# Fitting a minibinder to a helix-turn-helix surface

How does a protein grip a small nonpolar patch surrounded by hydroxyls, charges and exposed backbone? Covering the patch also takes water from its polar neighbours, which then need new partners. That is the problem posed by our target, a bacterial helix-turn-helix domain-containing protein.

The target sequence: MPTSIITTDDLREFKMELLDDIKKLLTNQSKGKLKKYLKSSEVMDLLQVSPGTLQNLRINGTLPYTKVGGIIYYDTEEIQKVMEANRVQHGLNS

The starting minibinder, 84 residues long: PSFAEAVARLPEAIRDDVKEIAMRVMDELNAHRIARGLPLYSPEELDAAVIAMVPSVAGASSRDERYRRSRRFLKRLLGDDLPD

Co-folded model of the target and the binder:
Amino acid sequence: MPTSIITTDDLREFKMELLDDIKKLLTNQSKGKLKKYLKSSEVMDLLQVSPGTLQNLRINGTLPYTKVGGIIYYDTEEIQKVMEANRVQHGLNS
Amino acid sequence: PSFAEAVARLPEAIRDDVKEIAMRVMDELNAHRIARGLPLYSPEELDAAVIAMVPSVAGASSRDERYRRSRRFLKRLLGDDLPD
């Protein structure tokens, strides 16, 4: 019986799809969203990146953010876009 | 140890706060470089700095004290150029 091999990109894609499905289940039909923005700690957990890597993504313009009162927030839709773009870039580097 | 490993050893209740403080420290370190026209720190240099910070801020008894300890850590690293 053949065994499928899951790549790092497959896991990332699965994680993104799962998070999107969870978001849809948590929002009501009136389009109210409980978690549209994430703080840096949440983004590090979501993407499994070091703080230095997250800082680099902000500085090089890969990951947009909003600063309010000295606190940085990340739009979950923008994070999804970054994950999709990064997946394509990984394929080009192989 | 990695930053993730250092944080995983901490009580769960403070892990997010320590992560947020680390990002603020990294922003201050690079703001210092920008102000002097110097190249920014690499991701590896930033990680090394906040890994070294973790024991000092993790030992604090409150959120306010964790913040104050992170400011003192920055002053030791950057000298008198950083107010507060």
């Amino acid at each position: 019986m053949p065994t499928s091999i899951i790549t790092t990109d497959d896991l990332r894609e699965f994680k993104m799809e799962l998070l999107d499905d969870i978001k849809k289940l948590l929002t009501n039909q009136s389009k109210g969203k409980l978690k549209k923005y994430l703080k840096s700690s949440e983004v590090m957990d979501l993407l499994q990146v070091s703080p230095g890597t997250l800082q680099n993504l902000r500085i090089n313009g890969t990951l947009p953010y909003t600063k309010v009162g000295g606190i940085i927030y990340y739009d979950t839709e923008e994070i999804q876009k970054v994950m999709e773009a990064n997946r394509v870039q990984h394929g080009l580097n192989s | 140890p990695s930053f993730a490993e250092a944080v995983a050893r901490l009580p769960e209740a403070i892990r997010d706060d320590v992560k947020e403080i680390a990002m603020r420290v990294m922003d201050e370190l690079n703001a210092h470089r920008i102000a002097r026209g110097l190249p920014l720190y690499s991701p590896e240099e930033l990680d090394a700095a906040v890994i070294a910070m973790v024991p000092s801020v993790a030992g604090a008894s409150s959120r306010d004290e964790r913040y104050r300890r992170s400011r003192r850590f920055l002053k030791r690293l950057l000298g008198d150029d950083l107010p507060d």

Every structure and every shift in binding here is a computational prediction, not a measurement.

On the target, S40 and S41 begin one helix, while P51 and G52 begin another that carries Q55, R58 and I59. M44, P51 and L54 form the nonpolar patch. The binder meets this surface mainly with its second and third helices. We compare each mutant with the parent, the best design so far.

## Along the binder's second helix

Does N30Q/S61T give this binder better affinity than the parent has? No, predicted affinity is about equal, and the parent stays. Binder N30 only grazes target Q55 and I59, whereas the longer glutamine rests against both and hydrogen-bonds to Q55. Binder position 61, in a loop, makes no lasting target contact either way. An added hydrogen bond need not bring a net gain.

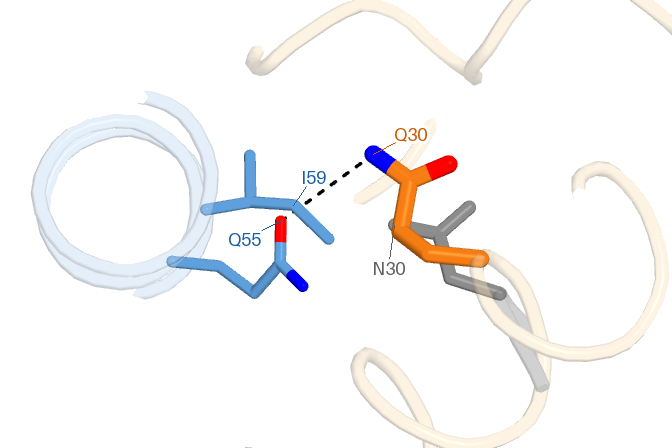
N30Q beside target Q55 and I59, with the old side chain gray, the new one orange and target residues blue. Dashes in these pictures mark polar contacts in a single prediction; the discussion ignores those that don't recur across predictions.

Consider E20Q: does binding drop? Yes, predicted binding drops steeply. Binder E20 lies against target K39, S40 and S41, hydrogen-bonding to the backbone of both serines and to the S41 side chain. The mutant has no reliable bound arrangement. A helix's first turn exposes backbone NH groups, which probably suit a negative carboxylate better than a neutral amide.

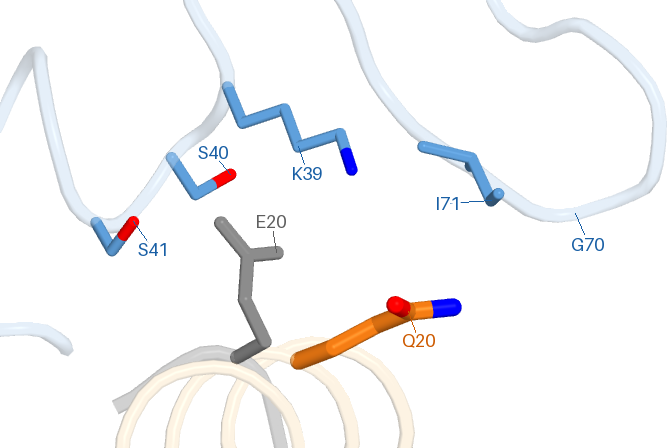
E20Q near target K39, S40 and S41.

In what direction, if any, would E20P/M23H move binding? Far downward, in the prediction. Besides removing the glutamate, this replaces binder M23, which nestles among target S40, M44, P51, L54 and Q55. Proline may distort the helix, and histidine may be too polar for the patch, but the mutant cannot be placed with confidence and we cannot divide the blame.

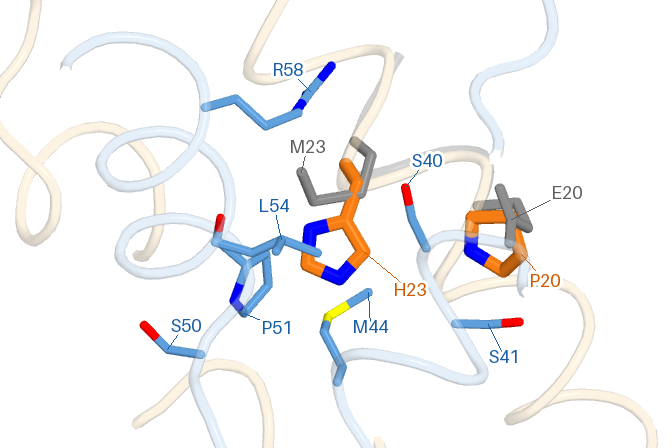
E20P/M23H laid onto the parent's pose, near target S40, S41, M44, P51 and L54.

Is it true that E20Q/V50F would leave binding unaffected? No, modelled binding falls sharply, leaving no dependable pose. Binder V50, on the third helix, only brushes target P51, so a larger side chain might reach it better. But E20Q alone is already very costly, and we learn only that phenylalanine does not rescue it.

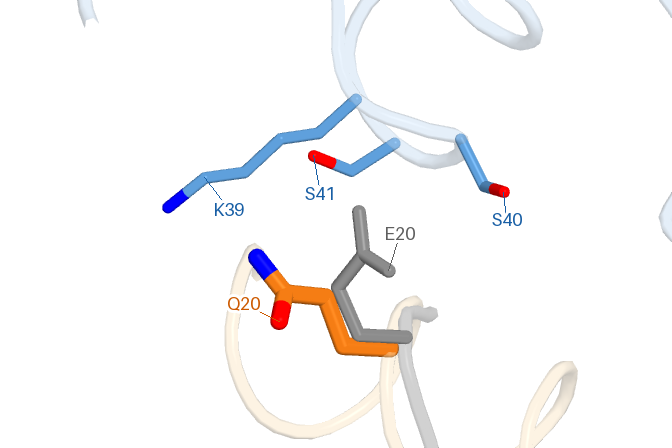
The E20Q change with target K39, S40 and S41.

Would D16E/Y67R be worth keeping? No, computed binding declines. Binder D16 touches target S41 and sits near the like-charged target D45, while binder Y67, on the fourth helix, has no stable target contact. Glutamate preserves the potential repulsion and may fit less well, although the new pose is uncertain and either change could be responsible.

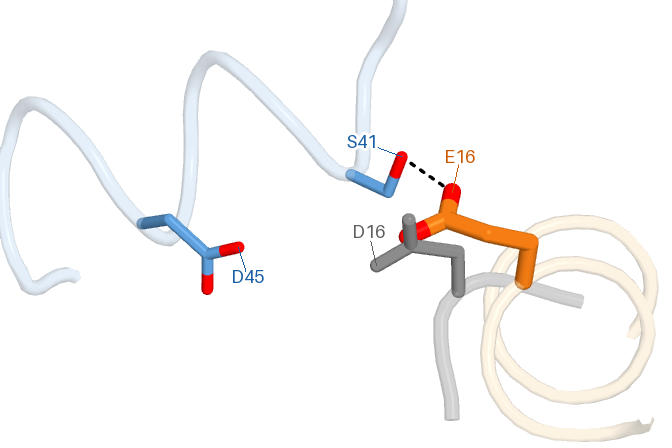
D16E beside target S41 and D45.

## Around the target's P51 and Q55

Does D27Q/P43Q damage binding? It does; predicted binding suffers badly. Binder D27 forms a salt bridge with target R58 and a hydrogen bond with target Q55, while binder P43 rests on target G52 and N56. Glutamine supplies neither the charge nor the compact ring. Either loss could matter, and no trustworthy pose emerges to distinguish them.

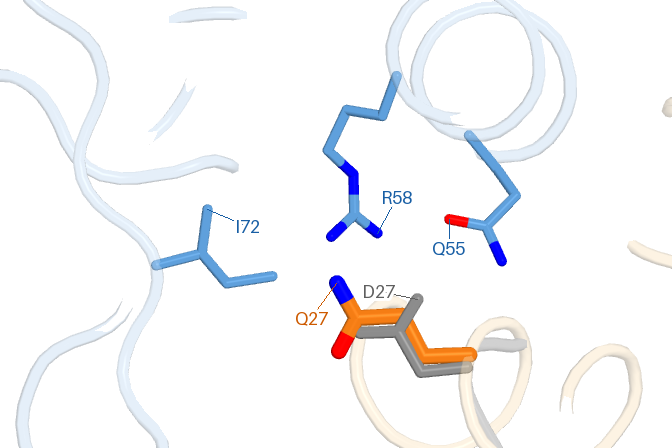
D27Q superimposed on the parent's pose, with target Q55, R58 and I72.

Does M26R give better affinity than the parent has? No, the expected affinity is far poorer. Binder M26 lies over target P51, G52 and Q55, and its backbone hydrogen-bonds to Q55. The mutant's placement is unresolved, but arginine would probably bring a strongly hydrated charge onto a spot with no acid to balance it.

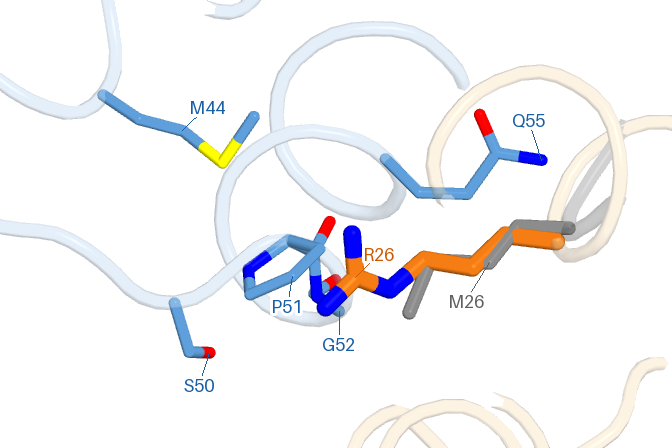
M26R laid onto the parent's pose, near target P51, G52 and Q55.

Now judge M23Y/D47I: does binding drop? Yes, it is predicted to drop a long way, with no convincing complex. Binder D47 hydrogen-bonds to target S50 and the backbone of target G52, another case of an acid meeting the start of a helix. Isoleucine's side chain cannot make those bonds, and tyrosine may crowd the seat of binder M23. The two effects remain entangled.

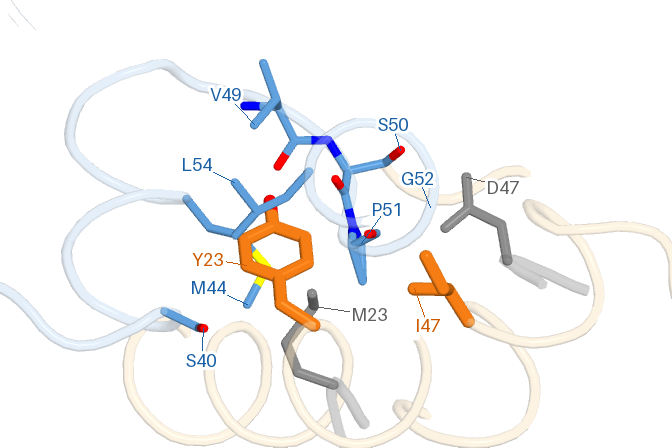
M23Y/D47I overlaid on the parent's pose, with target S40, M44, S50, P51 and G52.

Which way, if any, would M23L move binding? Downward, by the computation, and the pose becomes uncertain. Leucine is still nonpolar, so greasiness alone seems insufficient here. Methionine's longer, unbranched chain probably settles among target M44, P51 and L54 in a way that a forked one cannot.

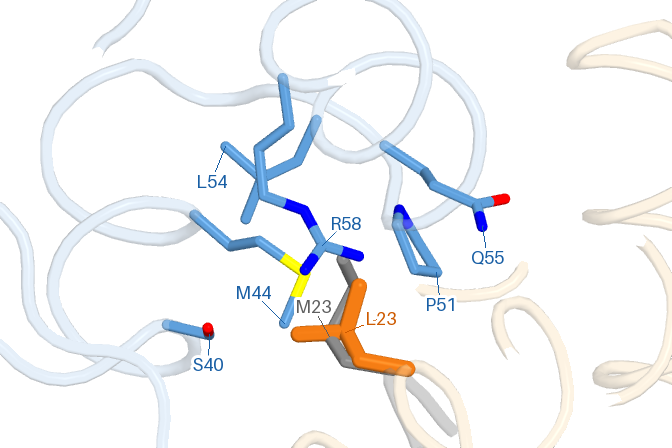
M23L among target S40, M44, P51, L54 and Q55.

Would D16H/D47N leave binding unaffected? No, predicted binding plunges. Histidine removes the binder's negative charge near target D45, which sounds helpful, while asparagine neutralizes the acid facing target S50 and G52. Weaker bonding at that helix start is a plausible cause, but neither change is isolated and the new contacts are unknown.

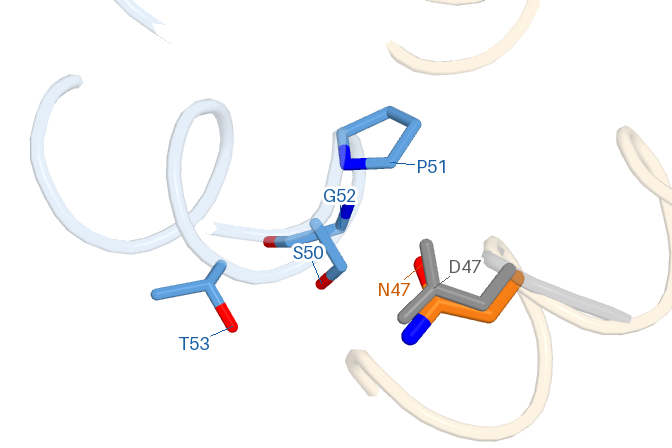
D47N laid onto the parent's pose, beside target S50, P51, G52 and T53.

If we adopted F3Y, would it be worth keeping? No, modelled binding declines severely. Binder F3 reaches from the first helix to target P51, a common pairing of aromatic and proline rings. Tyrosine adds only a hydroxyl, yet no reliable pose survives. Perhaps that group finds neither room nor a hydrogen-bond partner.

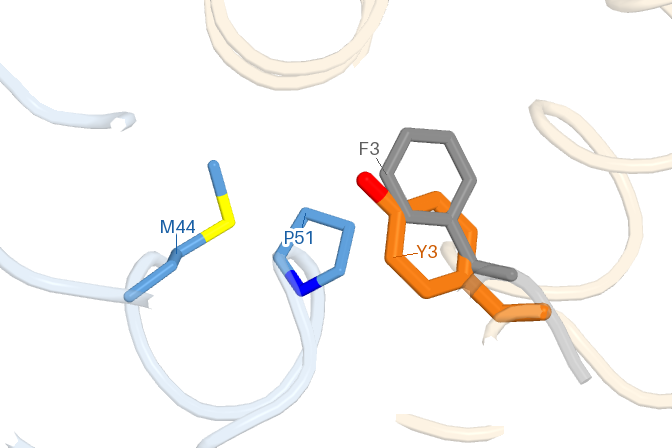
F3Y next to target M44 and P51.

Does M23N harm binding? It does; computed binding suffers greatly, and the binder's position is left in doubt. Short, polar asparagine is poorly equipped to replace methionine against target M44, P51 and L54. It fares worse than leucine, suggesting that nonpolar character matters here as well as shape.

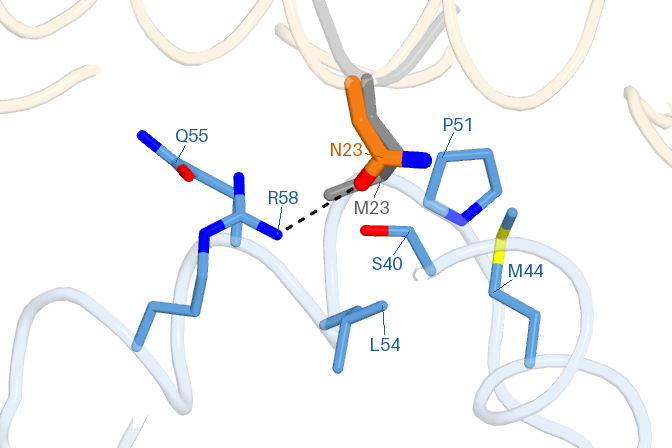
M23N with target S40, M44, P51, L54 and Q55.

## The polar flanks

Does E20R/L46A improve on the parent's affinity? No, predicted affinity is poorer. The arginine holds no lasting target contact, so the glutamate's bonds to target S40 and S41 are gone. Binder L46 leans on target Q55, whereas alanine only skims target G52 and Q55. Binder N30 gains a hydrogen bond to Q55, apparently too little to compensate. The contacts do not explain why this pair costs less than E20Q alone.

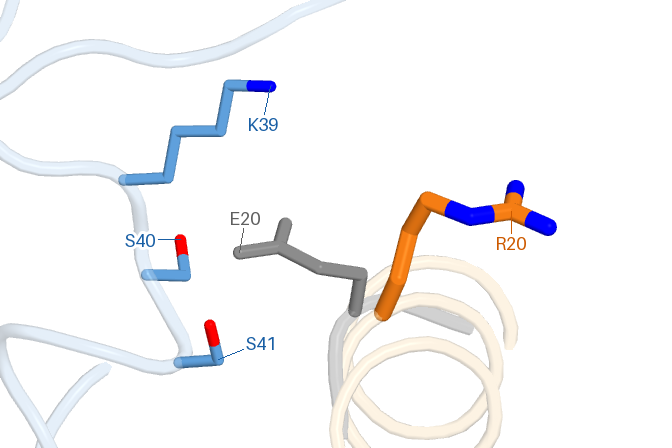
E20R near target K39, S40 and S41.

Take D27Q by itself: does binding drop? Yes, predicted binding drops heavily, with no settled pose even though binder P43 is intact. Glutamine could still hydrogen-bond to target Q55, but it cannot form a salt bridge with target R58. Aspartate's charge, and perhaps its shorter reach, appears important.

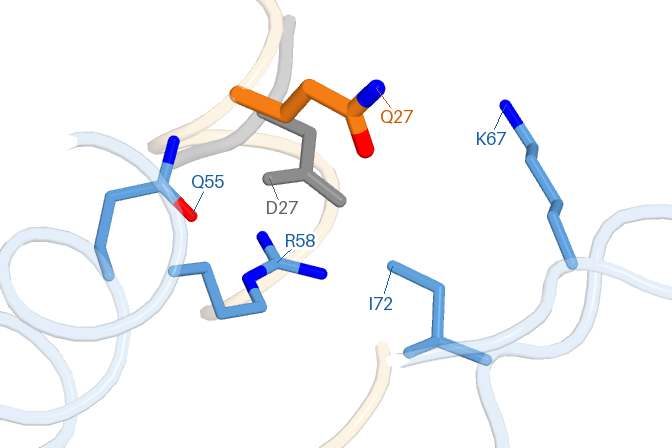
D27Q with target Q55, R58, K67 and I72.

In what direction, if any, would N30Q/I34R move binding? Upward, in the prediction, and this mutant becomes the parent. Binder Q30 turns a glancing contact with target Q55 into close contact and a hydrogen bond. Binder R34 just reaches target I59, where isoleucine has no steady contact, and binder L46 loses its hold on Q55. Since N30Q makes little difference alongside S61T, the arginine or the combination may be responsible, though so light a touch hardly explains the gain.

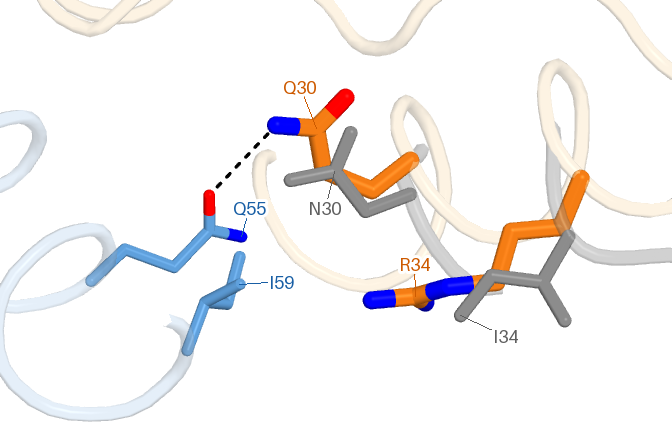
N30Q/I34R beside target Q55 and I59.

## In and around the central patch

Is it true that L29F would leave binding unaffected? No, modelled binding rises, and L29F joins N30Q/I34R in the parent. Neither leucine nor phenylalanine at this second-helix position keeps contact with the target. Elsewhere, binder V50 now settles against target P51, while binder M26 loses contact with target G52. The larger ring may adjust how the binder's helices sit together, an indirect effect that the contacts cannot establish.

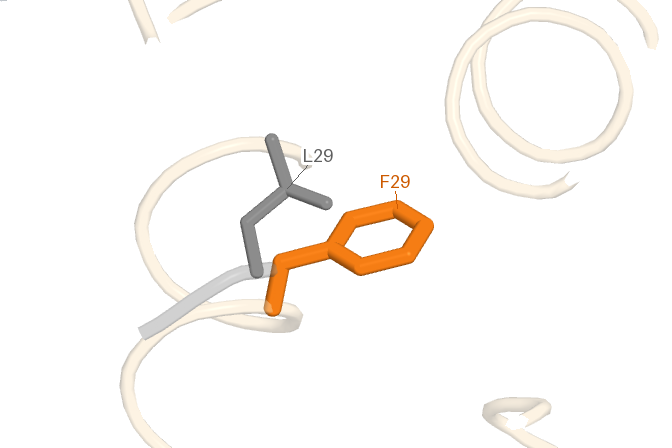
L29F, with no target residue close enough to be drawn.

Would K19G/D47P be worth adopting? No, expected binding declines drastically, and no credible pose remains. Binder K19 lies along target S41 and M44 and forms a salt bridge with target D45. Glycine removes that side chain, while proline removes the acid that binds target S50 and G52. Both can also destabilize helices, so there are several possible causes.

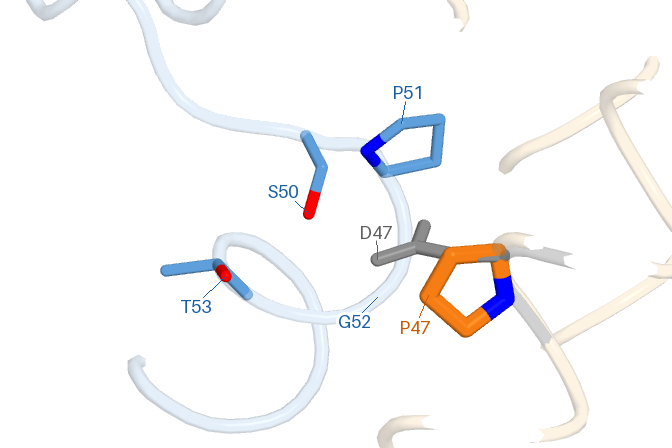
D47P overlaid on the parent's pose, near target S50, P51, G52 and T53.

Does M23Y on its own damage binding? It does; predicted binding suffers greatly, and the parent stays. Tyrosine hydrogen-bonds to target R58 and Y74, and binder D27 gains a salt bridge with target K67. However, binder positions 23 and 19 both lose target M44, binder D16 leaves target S41, and the backbone of binder M26 loses its bond to target Q55. The bulky ring seems to shift the binder away from the helix bearing M44, at a cost the new polar bonds do not repay.

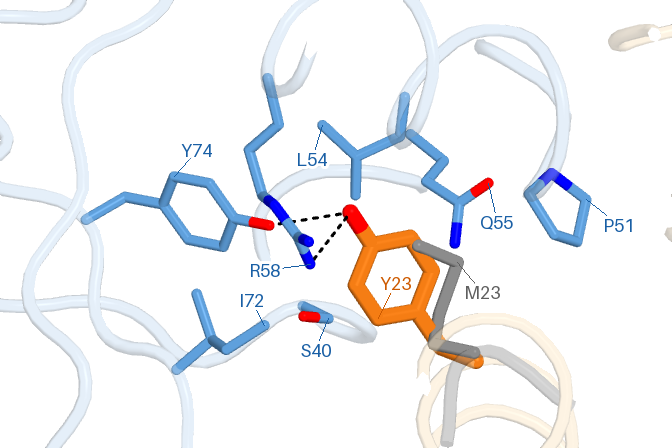
M23Y among target S40, P51, L54, Q55, R58 and Y74.

## The interface as a whole

The best design carries L29F/N30Q/I34R and is predicted to bind far better than the starting one, with a confidently modelled interface.

Its sequence: PSFAEAVARLPEAIRDDVKEIAMRVMDEFQAHRRARGLPLYSPEELDAAVIAMVPSVAGASSRDERYRRSRRFLKRLLGDDLPD

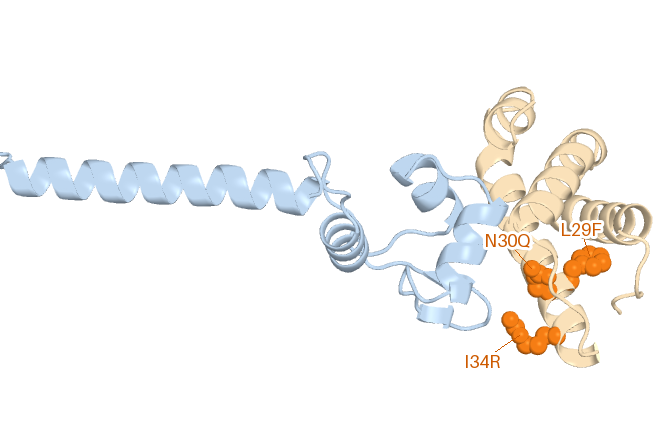
The whole final complex, with the target pale blue, the binder pale orange and side chains that differ from the start as orange spheres.

So what does this target want? At the centre, the predictions favor flexible, nonpolar methionines at binder positions 23 and 26, with phenylalanine at 3, all gathered around target P51. Around them they favor acids: binder E20 at the helix start formed by target S40 and S41, and binder D27 against target R58. Binder D47, facing target S50 and G52, and binder K19, facing target D45, also look worth preserving, although that evidence comes only from paired changes.

The predicted gains lie beside this core, with binder Q30 bonding to target Q55, accompanied by R34, and with F29 off the contact surface. The predictions argue against neutralizing the acids at 20 and 27, adding a hydroxyl at 3 or a positive charge at 26, and putting a branched, polar or aromatic side chain at 23, even one that offers new hydrogen bonds.